Editing an antibody against a Vellamovirus head completion nuclease

The binder covers a patch made of two short strands, the loop between them and one face of a neighbouring helix. This surface belongs to the head completion nuclease of Vellamovirus, of which the sequence shown may be a single domain. Nothing here is measured in a lab: the structures are computed, and so is the verdict on each edit.

Target sequence: MYFCDMNTSIVEWGSEEVIIPYRCPTDGRVHRYYPDFYIKVVSKSGMVSKYLIEVKPKKQTQAPNEKPKRKTASWRREVLTYAKNRAKWSAAEDFCEDRQMKFLILTEEHLGV

Starting antibody Fv: VH: EVQLVESGGGLVKPGGSLKLSCAASGFTFDKKDMSWVRQTPEKRLEWVAMIFQDGLFKYYPDSVKGRFTISRDNAKNTLYLQMSSLRSEDTAMYYCARLSRSPFLRYWGQGTLVTVSA VL: DIQMTQSPASQSASLGESVTITCLASQTVDKNLAWYQQKPGKSPQLLIYAASNLRDGVPSRFSGSGSGTKFSFKISSLQAEDFVSYYCQQGLRAPETFGGGTKLEIK

Structure prediction before any mutation:
């Protein structure tokens, strides 16, 4: 919970409490996605902001090489993982748009600990 | 406003081929999964194909697998259905449809008619 | 493939009455079930998603219920514009099969 420091006035937060259905590209079935966190913050001016947060390694946020020298098993796993993550993240963005929230993907670089 | 406009339907003989197009506007096309659904003369609705937003993953029912190919051109906001080895039972109104926030068909085009007749 | 059995195939009713349409899935689809309305000469339009959620703008006289294998769609206080066709669809997995449809006719 390193991101929950005192840089803002956090008034509400939860871990894995939001459930978002998405269609998984690798099997064509609807699965459940549980984003890591949601937070509700209030600025000093009284502005309310709501965030839905996913924590992922930076590598998993980047598209795999489209033209690898060899199509290894490792490369194929990267393609499948990225496709699943894009489907989850697209569903989460749609969820947030309906609720005046923002969906954020935080990597090790963003967390800086 | 979301718009889906199908074209390319017509009369074709059994064993023939057609390519359907669906022009999309009013939304970010490359972030949405798309489907083709057909309605037979008996008014049955049949899902025909699905393609995910990146164009890499595609799904078909057994009735058309190997004969139909769904594809997309995200630069042109266009969905395609290449149909080959057409049979009389493929006669239907073909609809382009967009999956939305739930995996259901929230937006439909007006359809393009395909008639397969000797 | 998941088979969807929709009944009845046709139903007669009078203005102001209520009707119920049923869909049975051959295996569980949890709550992944949609209901569509189709007016003559038009494409189908989504009314209800996830078994029971009304799409924005759909009148409250429409409702859906159920989970697993048995689902119901109800129209309370029938209006003249409601005498059209209705379809269910499972959305759990490809192929997302449809029910056979129900044509609702005015007595």

Binder residues are labelled VH or VL and numbered sequentially along each chain. Each mutant is made from, and compared with, the parent sequence, meaning the best design so far.

1. VL G91T replaces a CDR-L3 glycine whose backbone hydrogen-bonds to target R23. Does this mutant still hold onto the target as well as before? Prediction: no, it holds on far less well. The model cannot place it reliably, so no contacts are available to explain the loss.

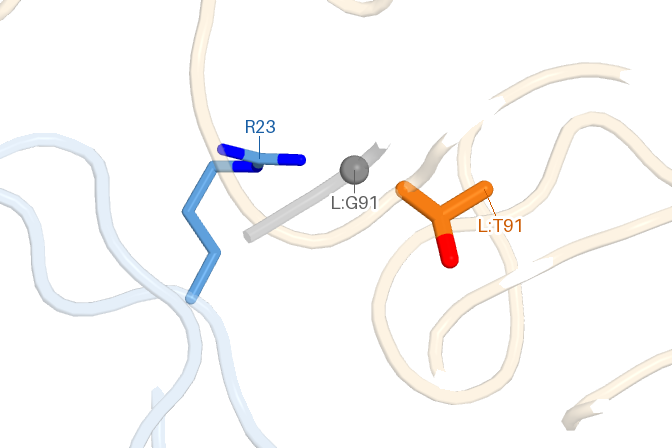
VL G91T beside target R23, with the old side chain in gray, the new one in orange and target residues in blue. Only one of the repeated predictions is pictured each time, with dashes for its possible hydrogen bonds; only those that persist from model to model count as bonds in the text.

2. VH D30E lengthens a CDR-H1 residue that grazes target R86, and VL G91I changes the glycine bonded to target R23. Is complex formation favoured or disfavoured? Prediction: neither, it is about the same. VH E30 has no lasting contact, while VL I91 keeps the backbone bond. Since isoleucine fits here, bulk alone is unlikely to explain the threonine result.

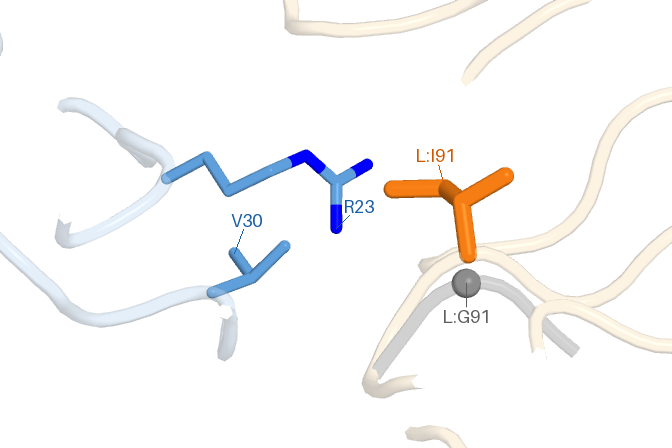
VL G91I with target R23 and V30.

3. VH Q53D changes a CDR-H2 glutamine that lies against target R86 and hydrogen-bonds to it and to target S90. Is the mutant a worse binder than the parent sequence? Prediction: yes, much worse. No dependable complex emerges. An acid near arginine may look attractive, but aspartate is shorter and cannot donate hydrogen bonds, so it probably cannot do glutamine's job.

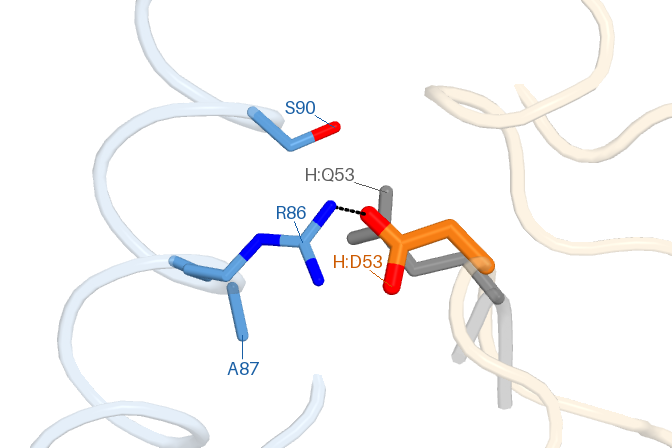
VH Q53D with target R86, A87 and S90.

4. VH F52Y adds a hydroxyl to a CDR-H2 ring resting on target R23, C24 and P25. VL L92R changes a residue whose backbone pairs with that of target V30. How does the mutant compare in affinity? Prediction: it falls short of the parent sequence. Its placement is uncertain. The hydroxyl may crowd a snug site, or the arginine may be repelled by the basic strands; the two effects cannot be separated.

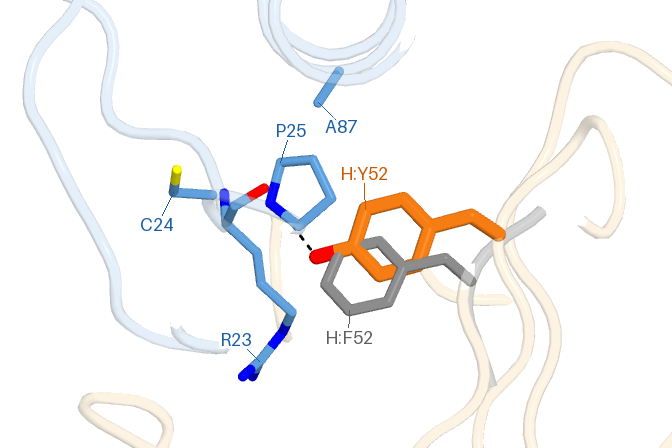
VH F52Y with target R23, C24, P25 and A87.

5. VL A94L enlarges a CDR-L3 residue that shares a backbone hydrogen bond with target G28. Does it strengthen the binder's hold? Prediction: yes, it strengthens binding. Leucine now lies against target R23 and G28, and covering more surface probably accounts for the gain. Elsewhere, the VH K31 backbone bonds to target S90, VL R93 stops leaning on target R29, and VL D56 nears the similarly charged target D98. The edit joins the parent sequence.

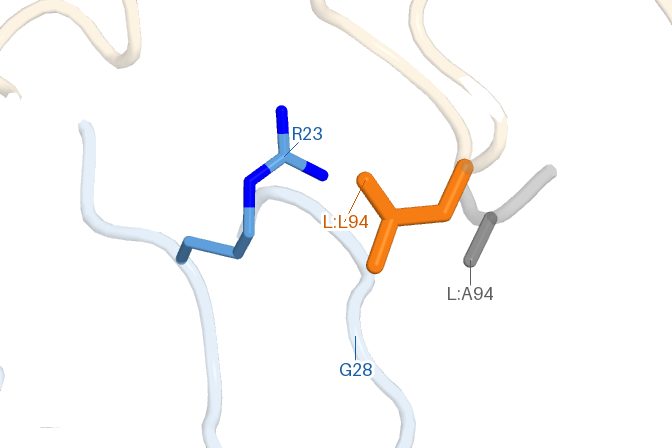
VL A94L with target R23 and G28.

6. VL E96V replaces the CDR-L3 glutamate that forms a salt bridge with target R23. Is it affinity-enhancing, affinity-reducing or affinity-neutral? Prediction: affinity-reducing. Valine makes no lasting contact, which suggests that this arginine needs a charged partner as well as nonpolar cover.

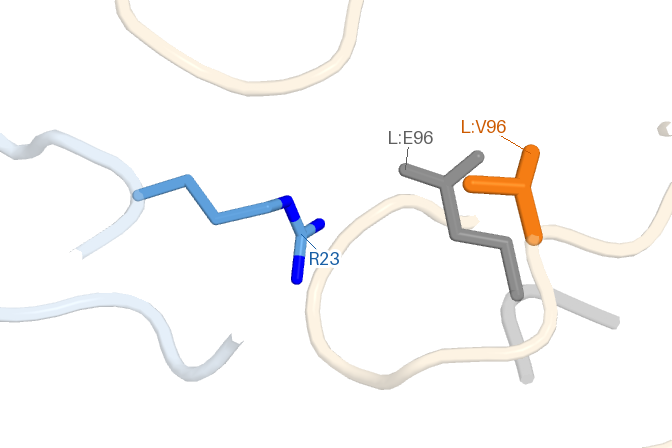
VL E96V with target R23.

7. VH F52Y again alters the ring on target R23, C24 and P25, now with VH L99K, at a CDR-H3 position that brushes target D94. Does the mutant hold on as well as before? Prediction: no, far less well. The model settles on no clear arrangement. Both mutants with VH Y52 lose ground, which casts suspicion on the hydroxyl, but each also brings in a positive charge that could be responsible.

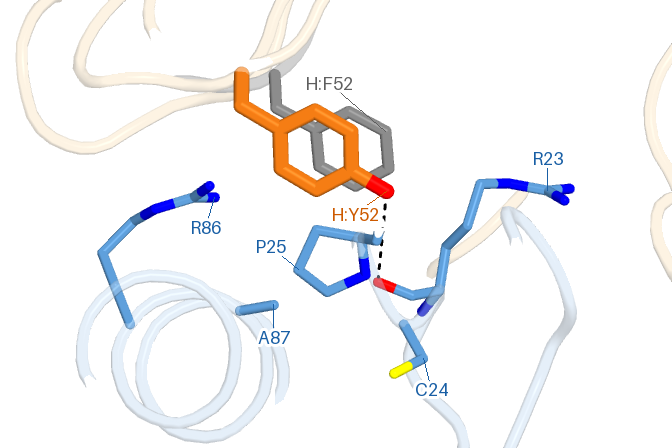
VH F52Y with target R23, C24, P25, R86 and A87.

8. VH S100K changes a CDR-H3 serine at the edge of target D94, and VL E96L replaces the salt-bridge partner of target R23. Is complex formation favoured or disfavoured? Prediction: strongly disfavoured. No trustworthy binding geometry appears. Removing the glutamate fits the earlier valine result, though the lysine may add to the damage.

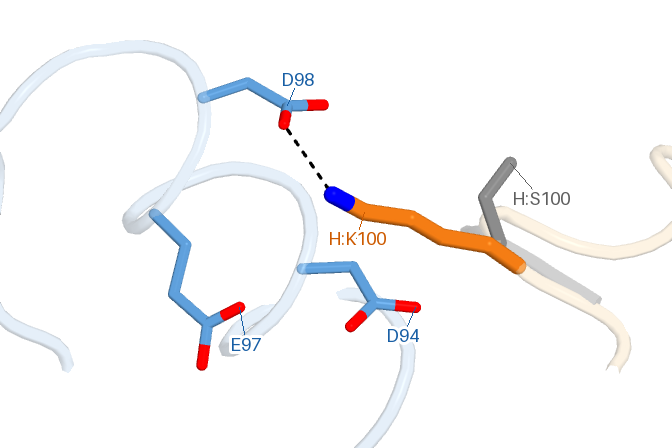
VH S100K with target D94, E97 and D98.

9. VL G91Y puts an aromatic ring on the glycine whose backbone bonds to target R23. Is this a worse binder than the parent sequence? Prediction: yes, much worse. The model finds no convincing fit. The ring may be too large, but that does not explain why threonine fares badly while isoleucine, in a double mutant, is tolerated.

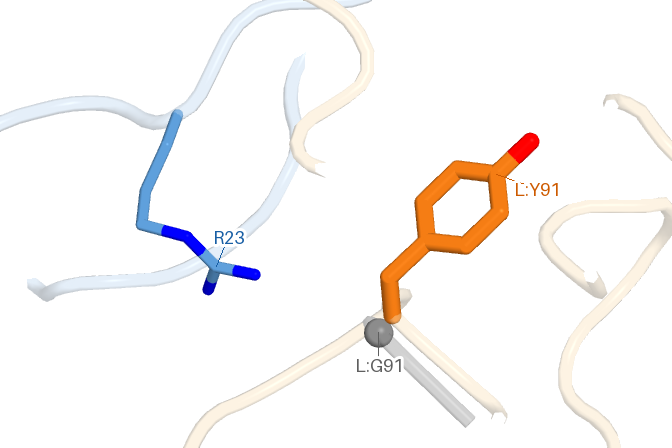
VL G91Y with target R23.

10. VH R101H replaces a CDR-H3 arginine that bonds through its backbone to target D94, forms a salt bridge with target D98 and sits near the positive target R99. How does its affinity compare? Prediction: it outperforms the parent sequence. Histidine keeps the backbone bond and loses both charge interactions. Relief from repulsion, or the fit of a compact ring, may outweigh the lost bridge. This edit is carried forward.

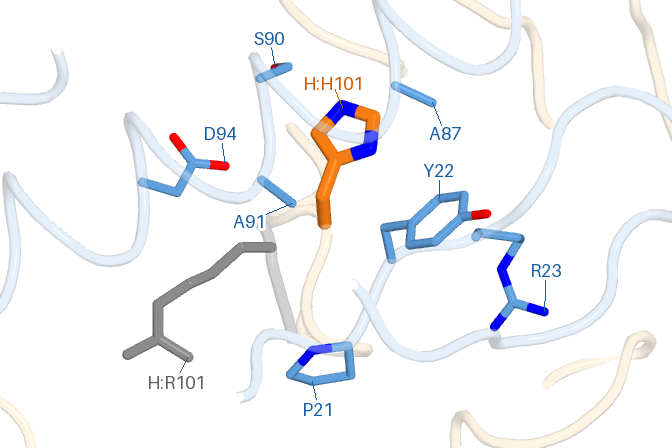
VH R101H with target P21, R23, A91, D94 and their neighbours.

11. VH D30S changes a residue whose backbone now bonds to target R86, and VH R106E reverses the charge of a CDR-H3 arginine bridged to target D98. Does the pair strengthen the hold? Prediction: no, binding gets much weaker. Neither new residue keeps a stable contact. VH Q53 swaps its bonds to target R86 for one to target S90, VH K31 loses its bond to that serine, and new contacts with target V30 do not compensate. An acid facing the acidic end of the helix is a plausible cause, though neither edit is tested alone.

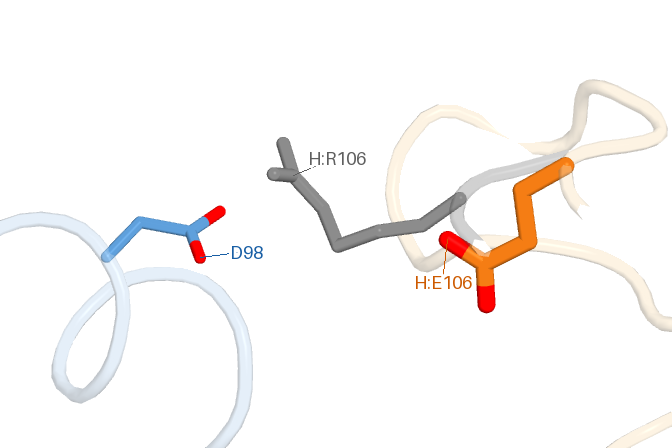
VH R106E with target D98.

12. VH L105F enlarges a CDR-H3 leucine that has no regular contact with the target. Is it affinity-enhancing, affinity-reducing or affinity-neutral? Prediction: roughly affinity-neutral. Phenylalanine does not reach the target either, so the extra bulk probably covers nothing useful, and the leucine stays.

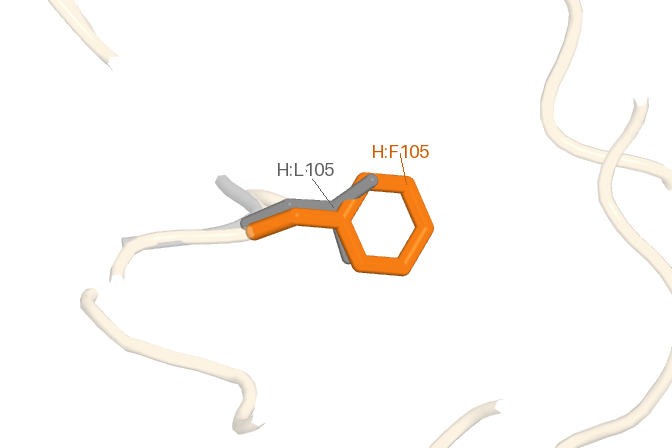
VH L105F, with no target residue close enough to be drawn.

13. VH H101Y replaces the histidine whose backbone bonds to target D94. Does the mutant hold on as well as before? Prediction: yes, about as well. Tyrosine only skims target D94 and D98. Both rings do better than arginine seems to, suggesting that a largely uncharged side chain matters more than that particular bond. The parent sequence keeps histidine.

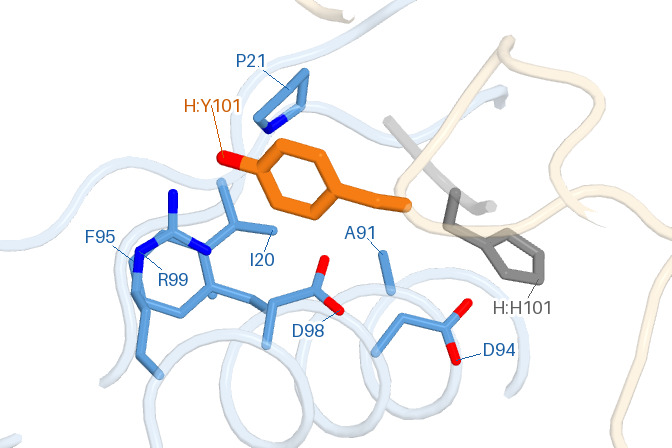
VH H101Y with target P21, D94, F95, D98 and their neighbours.

14. VH Y59K replaces a CDR-H2 tyrosine that covers target D27 and G28 and hydrogen-bonds to their backbone and that of target P25. VH S102A trims a serine lightly touching target P21. Is complex formation favoured or disfavoured? Prediction: disfavoured. Lysine bonds to the backbone of target P25 and T26 but no longer covers the loop, while alanine rests on target Y22. Contacts with target V30 appear, and VH D30 loses its bond to target R86. The missing ring is a likely cost, although the edits are not separated.

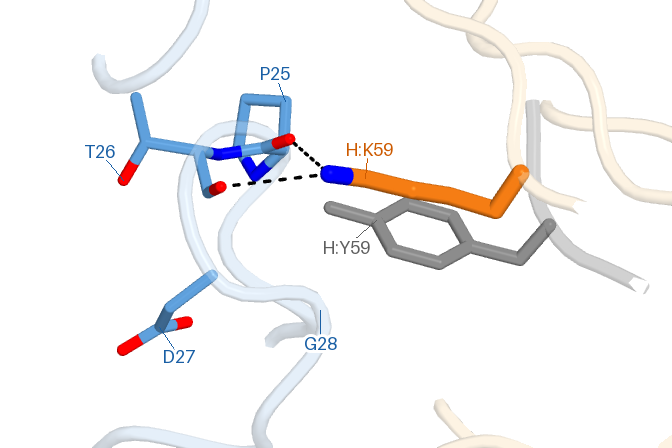
VH Y59K with target P25, T26, D27 and G28.

15. VH R98K changes a CDR-H3 arginine that forms salt bridges with target D94 and E97. Is this a worse binder than the parent sequence? Prediction: no, it binds about the same. Lysine holds neither bridge consistently, so these pairings probably add little, or a nearby positive charge suffices. The arginine is retained.

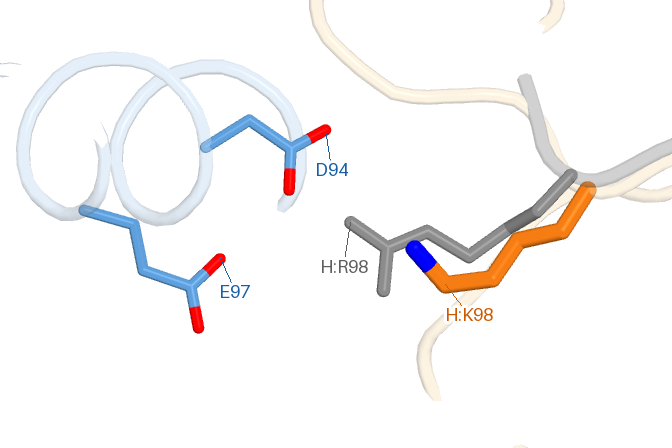
VH R98K with target D94 and E97.

16. VH P103L replaces a CDR-H3 proline that only grazes target R23, and VL N32Y replaces a CDR-L1 asparagine just touching target V30. How does the mutant compare in affinity? Prediction: it outperforms the parent sequence. Leucine sits against target R23 and V30, and tyrosine against target P21 and V30. The backbones of VH H101 and S102 gain bonds to target R23, and VH H101 meets target F95. Fuller cover of the strands and a loop freed from proline may both help, but neither edit earns the credit alone. Both are kept.

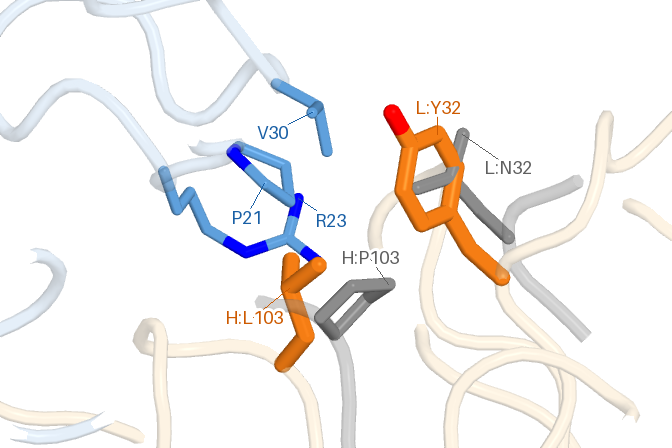
VH P103L and VL N32Y with target P21, R23 and V30.

The best design overall carries VH R101H, VH P103L, VL N32Y and VL A94L. It is predicted to bind far better than the starting antibody, with a confidently modelled interface.

Final sequence: VH: EVQLVESGGGLVKPGGSLKLSCAASGFTFDKKDMSWVRQTPEKRLEWVAMIFQDGLFKYYPDSVKGRFTISRDNAKNTLYLQMSSLRSEDTAMYYCARLSHSLFLRYWGQGTLVTVSA VL: DIQMTQSPASQSASLGESVTITCLASQTVDKYLAWYQQKPGKSPQLLIYAASNLRDGVPSRFSGSGSGTKFSFKISSLQAEDFVSYYCQQGLRLPETFGGGTKLEIK

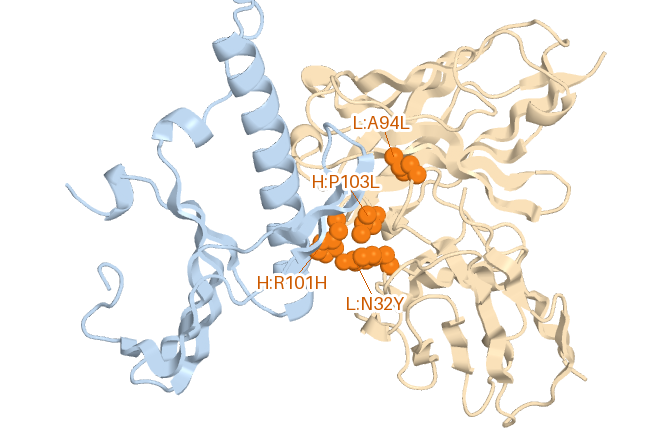
The whole final complex, with the target in pale blue, the binder in pale orange and the side chains that differ from the start as orange spheres.

On the strands, the predictions favour a binder built around target R23. They favour an acid at VL 96 to pair with its charge, backbone hydrogen bonds from both CDR3 loops, and nonpolar side chains at VH 52, VH 103 and VL 94 to enclose it. Tyrosines at VL 32 and VH 59 cover target P21 and V30 and the loop from target P25 to G28, although the evidence for them, and for VH 52 and VH 103, comes from paired edits.

Along the helix, the predictions favour glutamine at VH 53 facing target R86, a largely uncharged ring at VH 101 near target D94 and F95 and, less certainly, arginine at VH 106 opposite target D98. They argue against a nonpolar residue at VL 96, aspartate at VH 53, and threonine or tyrosine at VL 91. Tyrosine at VH 52 and lysine at VH 99 or VH 100 remain suspect. Salt bridges are not equally valuable here: the one to target R23 appears to matter, while those from VH 98 and VH 101 can go at no predicted cost.